# Shaping a minibinder against a Phreatobacter mRNA interferase

The target is an mRNA interferase from Phreatobacter: MTADDGRPLIHAGDVYWVDFDPMKGSEQAGARPALVISDVAYNRRSDLVIVCPITRNTRPWPTKIVMVDEPDIEGAVLVDQVRSLHRASRGFRFAGRVSPELLSAVRAKLFEIIGPGSKGAE

The starting binder is an 87-residue miniprotein with four helices: SEFDYERNRRLAFFYLRAMGYSPERARRVALRIARLLLALARGEPAPEEEGEPLEENEEAEEAEGGPTEEEWKAREAAYLRYAREQQ

Backbone model:
Amino acid sequence: MTADDGRPLIHAGDVYWVDFDPMKGSEQAGARPALVISDVAYNRRSDLVIVCPITRNTRPWPTKIVMVDEPDIEGAVLVDQVRSLHRASRGFRFAGRVSPELLSAVRAKLFEIIGPGSKGAE
Amino acid sequence: SEFDYERNRRLAFFYLRAMGYSPERARRVALRIARLLLALARGEPAPEEEGEPLEENEEAEEAEGGPTEEEWKAREAAYLRYAREQQ
Repeated sequence: MTADDGRPLIHAGDVYWVDFDPMKGSEQAGARPALVISDVAYNRRSDLVIVCPITRNTRPWPTKIVMVDEPDIEGAVLVDQVRSLHRASRGFRFAGRVSPELLSAVRAKLFEIIGPGSKGAE
Repeated sequence: SEFDYERNRRLAFFYLRAMGYSPERARRVALRIARLLLALARGEPAPEEEGEPLEENEEAEEAEGGPTEEEWKAREAAYLRYAREQQ
């Protein structure tokens, strides 16, 4: 827990309901599930959390990871819509947690998109 | 230092274009991903993506005009070979 301020720690692999429309005039923009990909060390040092939204549309697409055998959450992770969001302004409300396997797959897709880096040296 | 932002942004752009993204969307997404991953690698705060709405209409575009699943998987394999050579 960061969290002498009373807020729970946010961990990679957690799913939260998150308001992705920060504009005050967009009242129809509902909260969406979002998968946290940033580590707890990052999350406790920053008011920003890095997330991927989750959609109910499971049609395959190169930058989607469709969730399989995830009991708490259904849908697909939109990896190409990854972004940082300010925790306090977006209404982060806990929705569940995904498997380590799914989290790893999402992170691997991000690294695939940018190309294998020097850290992946043979 | 070890993380090459420009290389990562360029390769991400090529990946996204190969997968059928428009040039404008590929540039925007590549920039966002490269910036975020650089911030994570350095342990620095990433810039918030203010005012950028979710792109749900992109799923409709995918349904109408994107490559088939078999096609993009083959393109992905080719991209990975290319990206490895760009180190």

Binder helices 1, 2 and 4 gather around the target's C-terminal helix, with its hydrophobic L110, I113 and I114. A long binder loop runs past the target strand carrying R83 and S84, and helix 3 lies near target W61 and Q81.

All structures and binding effects here are computed, and none is measured. Each variant is compared with the baseline, the best design up to that point.

## Helices 1 and 3

E55Q+P67N is predicted to reduce affinity. In helix 3, binder Q55 keeps the backbone hydrogen bond that E55 makes to target Q81, but stops packing against that residue. In the following loop, N67 gives up the proline's contact with target W61. Losing a rigid ring beside a tryptophan is a plausible cost, though the two changes cannot be separated. Neither is kept.

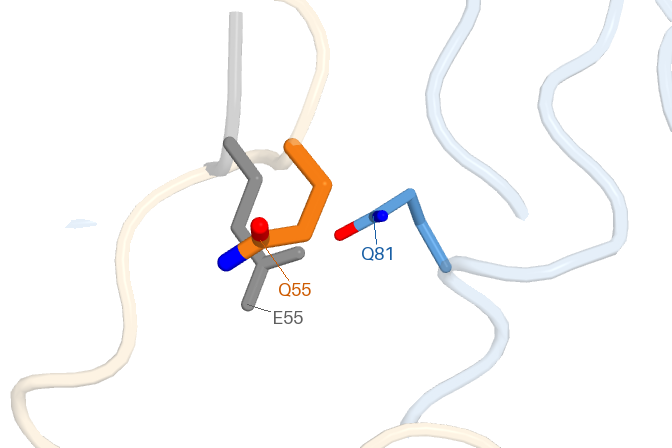
E55Q near target Q81, with the old side chain in gray, the new one in orange and target residues in blue. Only one of the repeated predictions is pictured each time, with dashes for its possible hydrogen bonds; the text counts only contacts that most of the models share.

With L11F engineered into helix 1, the target is expected to find the binder an essentially unchanged partner. The leucine rests on target I114, and the larger phenylalanine reaches G115 as well. Meanwhile, binder E76 and Y79 lose contacts with target E112, which may offset the added surface. The baseline keeps its leucine.

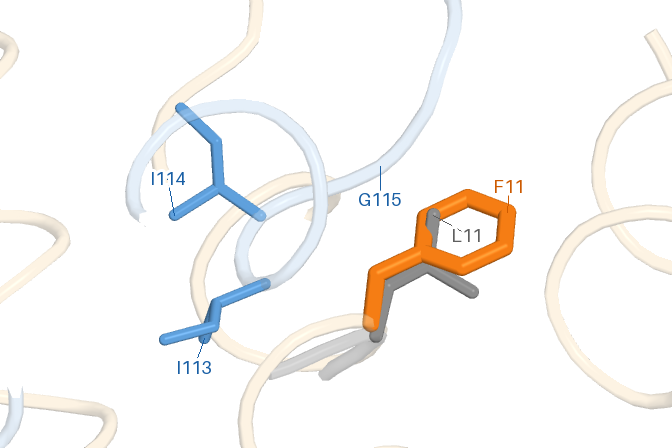
L11F beside target I113, I114 and G115.

The binder bearing N8Q+E61D sticks about as well as the baseline in the prediction. Position 8 in helix 1 lies against target I114 with either amide, and neither acid at position 61 in helix 3 holds a steady contact. Both changes preserve the chemistry, and nearby contacts are traded for others with little apparent effect. The pair is not adopted.

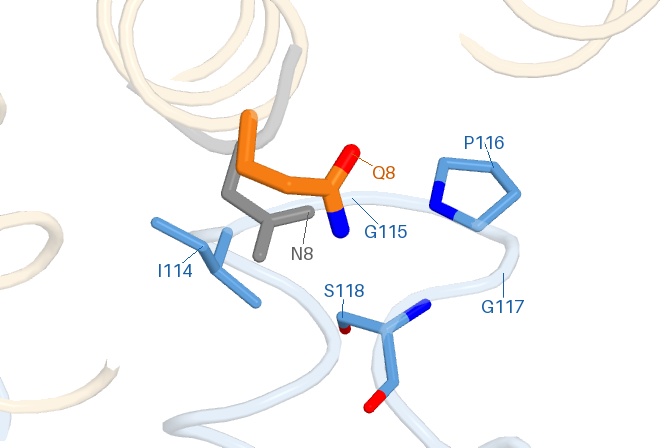
N8Q alongside the target stretch from I114 to S118.

The E59K variant is predicted to bind far more avidly than the baseline. Binder E59, in helix 3, hydrogen-bonds to target T55, whereas the lysine has no steady partner, so its own contacts do not explain the gain. Elsewhere, binder E50 gains a backbone hydrogen bond to target R83 and a salt bridge to R90, while some other contacts disappear. Reversing a charge on this very acidic stretch may let it settle differently. E59K joins the baseline.

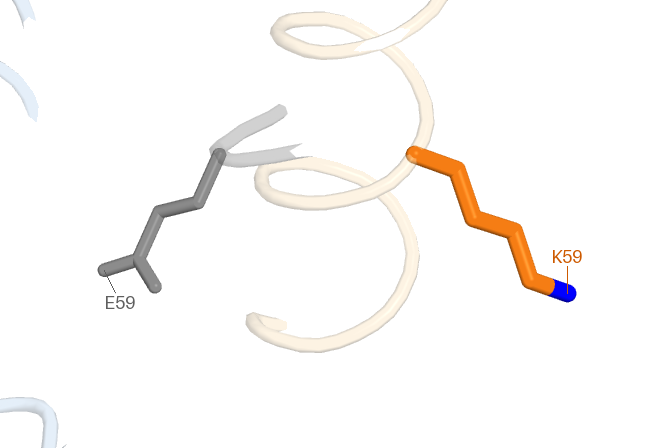
E59K, with the old binder laid onto the new pose and no target residue close enough to be drawn.

## The long loop and helix 2

E48L is classed as strongly affinity-reducing in the prediction. In the current baseline, this loop glutamate lies against target L85 and H86, hydrogen-bonds to the H86 backbone and forms a salt bridge with R90. Leucine can make neither polar interaction and only grazes the strand. Neighboring binder E49 also loses its backbone pairing with target S84, suggesting that the acid helps hold the loop in place. E48 stays.

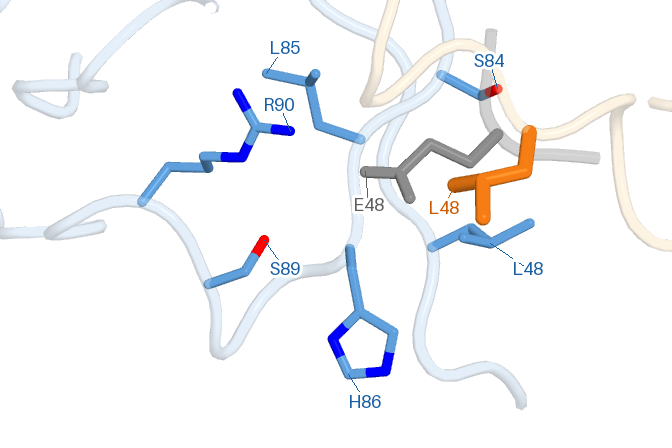
E48L beside target L48, S84, L85, H86, S89 and R90.

Put R25A into helix 2, and the target is expected to find a much looser partner. The arginine only brushes target W61, D80 and Q81 in this baseline, and alanine makes no steady contact, so direct contacts hardly account for the drop. In the starting design, however, R25 forms a salt bridge with target D80, and a positive charge there may matter. Binder L54 also comes away from target F20 and R32. The arginine is retained.

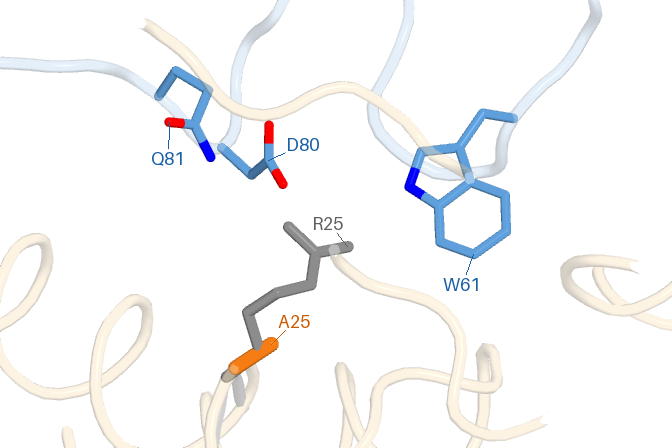
R25A near target W61, D80 and Q81.

The binder carrying I33M+E49D is modelled as sticking better than the baseline. In helix 2, methionine preserves the isoleucine's packing on target L110 and I113 and extends to D80, as a longer, flexible side chain can. In the loop, D49 keeps the backbone pairing with target S84. The binder's first two residues also pick up contacts with target G117 and S118. Neither change can be credited alone, and both enter the baseline.

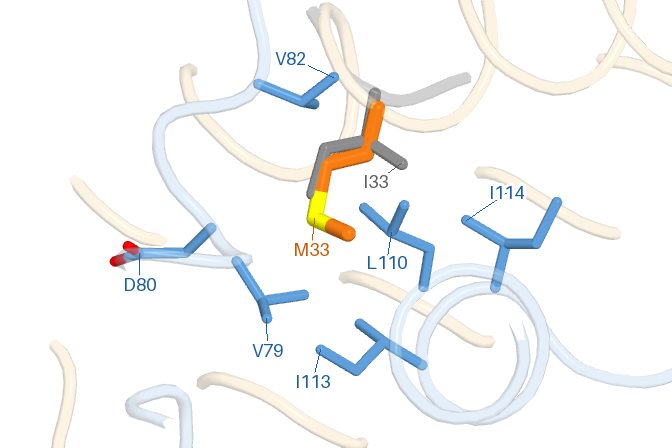
I33M among target V79, D80, V82, L110, I113 and I114.

## Around target W61 and D80

The E61L variant is expected to bind less avidly than the baseline. Binder E61 now lies against target W61 and forms a salt bridge with K64, although it also sits near the like charge of target D80. Leucine keeps the tryptophan contact but removes both charge interactions. The salt bridge seems to be worth more than relief from the repulsion, and E61 remains.

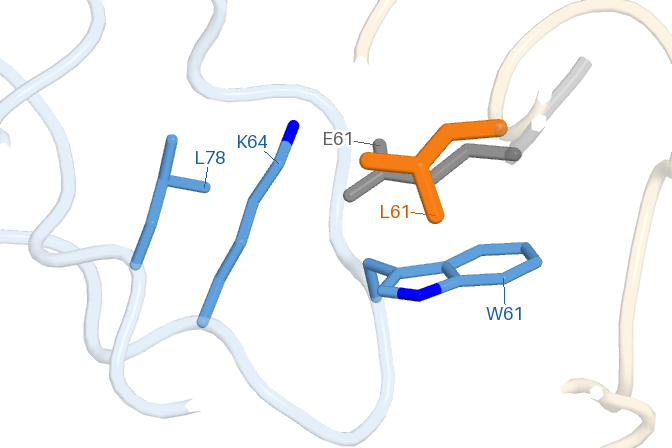
E61L next to target W61, K64 and L78.

For E58Y, the computed verdict is a large loss of affinity. This helix 3 glutamate hydrogen-bonds to target N57, while the tyrosine lies against target L78 instead. Farther away, the binder's N-terminus loses its hold on target G117 and S118. The new hydrophobic contact appears to be a poor trade for the polar one, and the change is dropped.

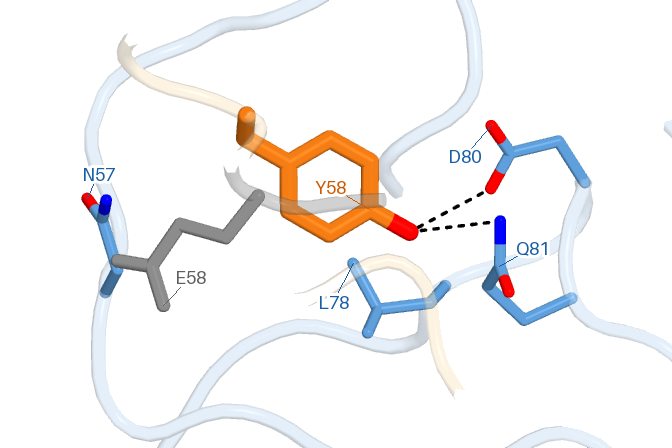
E58Y with target N57, L78, D80 and Q81.

Engineering in M33K+G65W is predicted to give the target a far looser partner. The complex has no reliable pose, so the new contacts are unknown. In the baseline, binder M33 sits against target L110 and I113, an unwelcoming place for a charge. Binder G65 makes a backbone hydrogen bond to target R59 from a loop that may need glycine's flexibility. Either change could be responsible, and both are discarded.

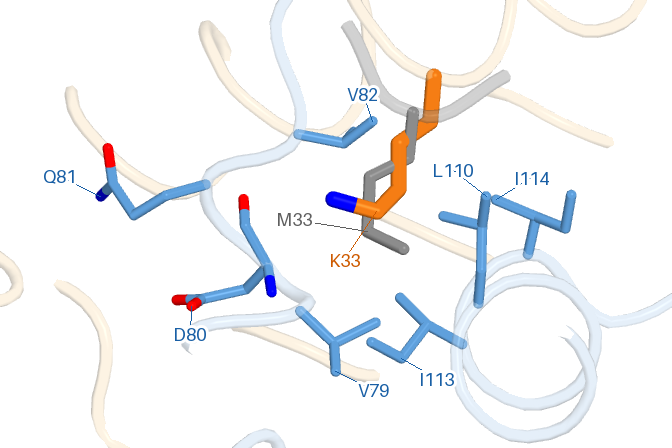
M33K with target V79, D80, Q81, V82, L110, I113 and I114.

## Target I113 and Q81

The binder with Y15V is predicted to stick much worse than the baseline. From helix 1, the tyrosine both covers target I113 and hydrogen-bonds to K109. Valine still touches I113 but has neither the reach nor the hydroxyl for the lysine, and the binder's N-terminal contacts go too. This position seems to need both features of tyrosine, which stays.

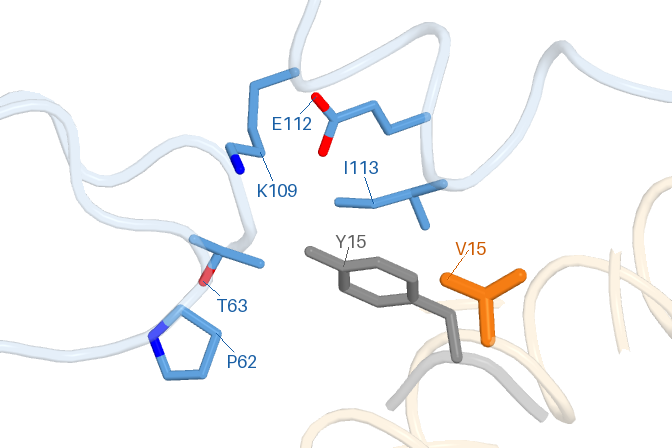
Y15V near target P62, T63, K109, E112 and I113.

The A12Y+N57K variant is expected to bind far less avidly. In helix 1, Y12 keeps the alanine's contacts with target I113 and I114 and adds a hydrogen bond to the L110 backbone. In helix 3, K57 still rests on target Q81 but loses the asparagine's hydrogen bond to it. Crowding by the ring or the missing bond could explain the decline, and neither change is kept.

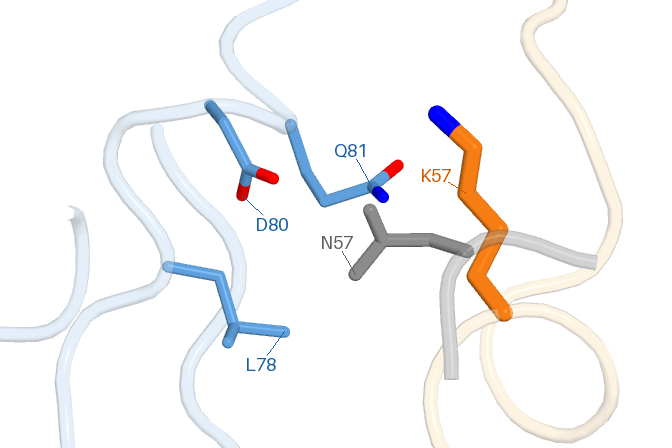
N57K beside target L78, D80 and Q81.

L54I is classed as affinity-neutral in the prediction. This helix 3 leucine nestles among target F20, R32, P53, Q81 and R83. Isoleucine retains F20, R32 and P53 while letting go of Q81 and R83. The patch apparently accepts either shape of aliphatic side chain, and the baseline continues with leucine.

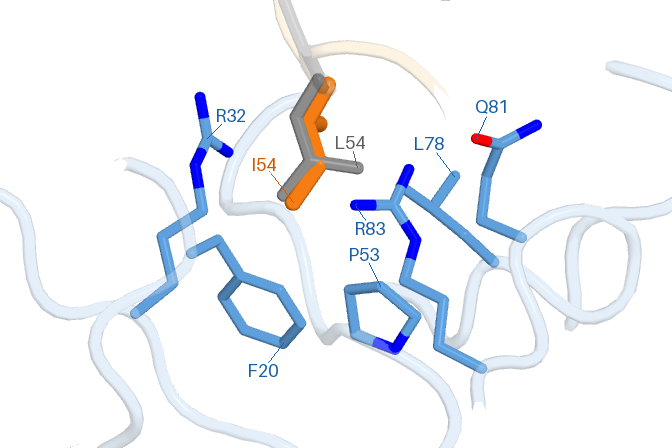
L54I among target F20, R32, P53, L78, Q81 and R83.

## The target's tail and the W61 loop

With N8Y+E50Q built in, the target should find a much looser partner, according to the prediction. Binder N8 now hydrogen-bonds to the backbone of target I114, G115 and P116, whereas tyrosine merely skims I114. In the long loop, Q50 loses both the salt bridge to target R90 and the backbone bond to R83. Each change removes polar contacts, so the cost cannot be assigned to one. The pair is set aside.

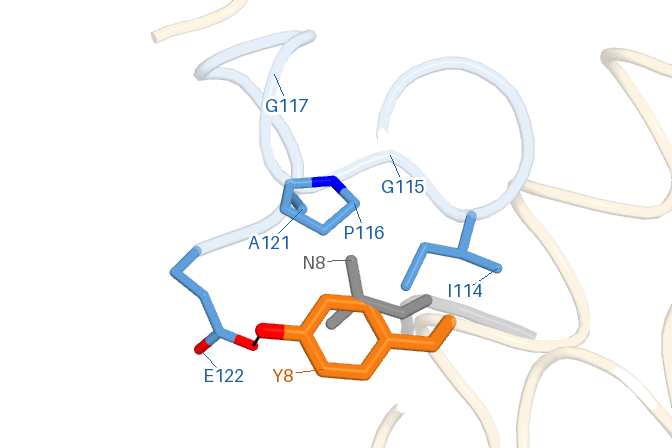
N8Y with target I114, G115, P116, G117, A121 and E122.

The binder bearing F3L is modelled as sticking about as well as the baseline. Near the N-terminus, the phenylalanine lies across target F111, I114, P116 and G117, while leucine finds no steady contact. Binder S1 and E2 let go of the target's tail as well. These contacts therefore seem dispensable, and their loss is a doubtful explanation for the earlier declines. F3 stays.

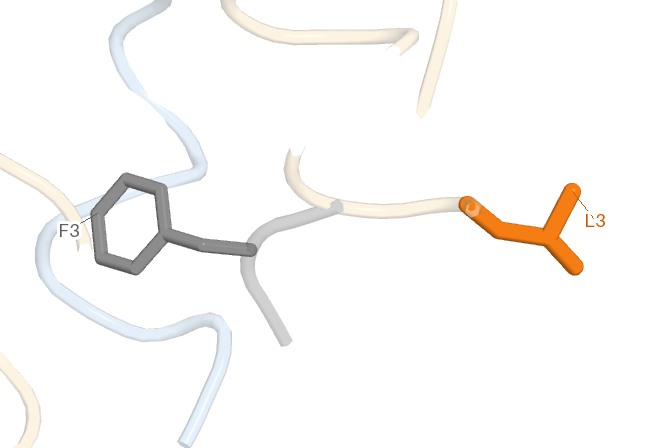
F3L, with the old binder laid onto the new pose and no target residue near enough to be drawn.

The M19L+E61D variant is predicted to bind much less avidly. In helix 1, L19 keeps the methionine's contact with target P62 and adds W61. The shorter binder D61 loses the salt bridge to target K64 and scarcely reaches the tryptophan. That fits the E61L result, and also the earlier tolerance of E61D alongside N8Q, when the glutamate had no steady contact to lose. M19L may still contribute, and neither change is adopted.

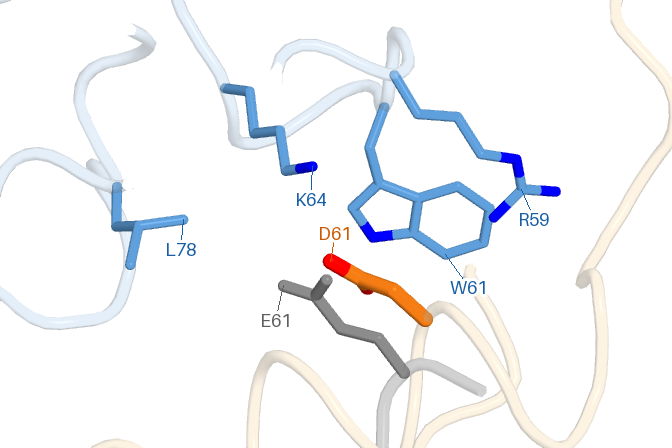
E61D near target R59, W61, K64 and L78.

L11F, made on the current baseline, is computed to reduce affinity. The leucine only grazes the target here, while phenylalanine presses against target I114, G115 and P116. Binder F3 loses target P116, and E2 loses S118. The same change was neutral in the starting design, so the ring's effect seems to depend on how the surroundings are arranged. L11 is kept.

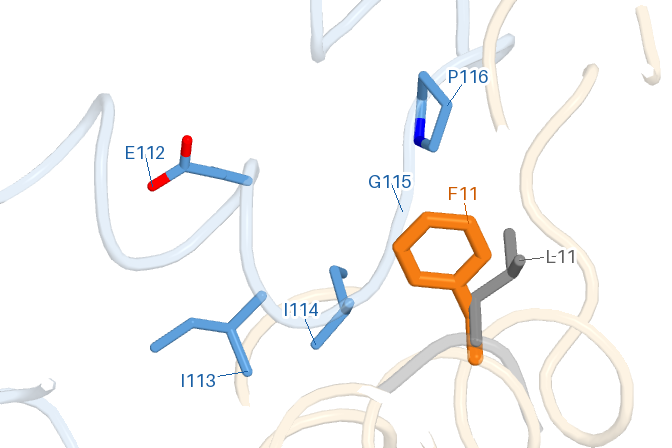
L11F against the target stretch from E112 to P116.

If E2P is introduced, the target is expected to find a nearly unchanged partner. Binder E2 hydrogen-bonds through its backbone to target S118. Proline, which has no backbone NH, loses those bonds and rests on target G117 instead. As with F3L, the binder's tip appears tolerant, and the baseline is left as it is.

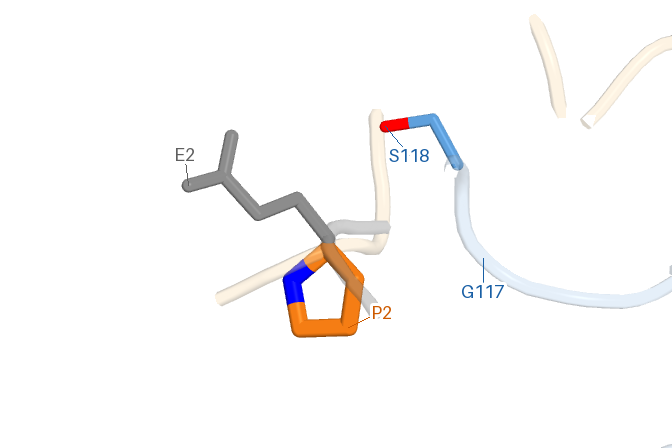
E2P beside target G117 and S118.

## The whole interface

The best design carries I33M+E49D+E59K and is predicted to bind far better than the starting binder, with a confidently modelled interface.

Its sequence is: SEFDYERNRRLAFFYLRAMGYSPERARRVALRMARLLLALARGEPAPEDEGEPLEENEKAEEAEGGPTEEEWKAREAAYLRYAREQQ

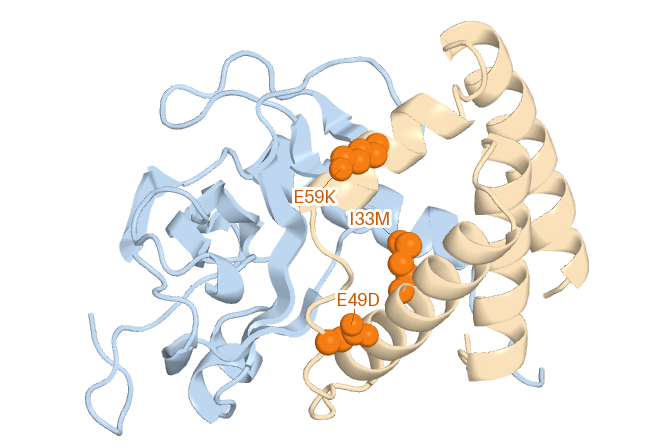
The final complex, with the target in pale blue, the binder in pale orange and the side chains that differ from the start as orange spheres.

The predictions favor hydrophobic cover over target L110, I113 and I114, supplied by binder A12, M33 and L37, with a tyrosine at 15 that also reaches target K109. Binder position 54 takes leucine or isoleucine against target F20 and P53.

Around those patches, they favor well-placed charges: arginine at binder 25 near target D80, and glutamates at 48 near target H86 and R90, at 58 for target N57 and at 61 for target K64. Lysine is strongly preferred to glutamate at binder 59, despite lacking a steady contact. Binder N8, E50 and N57 also look worth keeping, though the evidence comes only from paired changes.

The predictions argue against replacing those polar contacts with hydrophobic side chains, or adding a ring at binder 11. More tentatively, they discourage a charge at 33 and bulk at 12 or 65. Binder positions 2 and 3 appear more forgiving, even though both touch the target.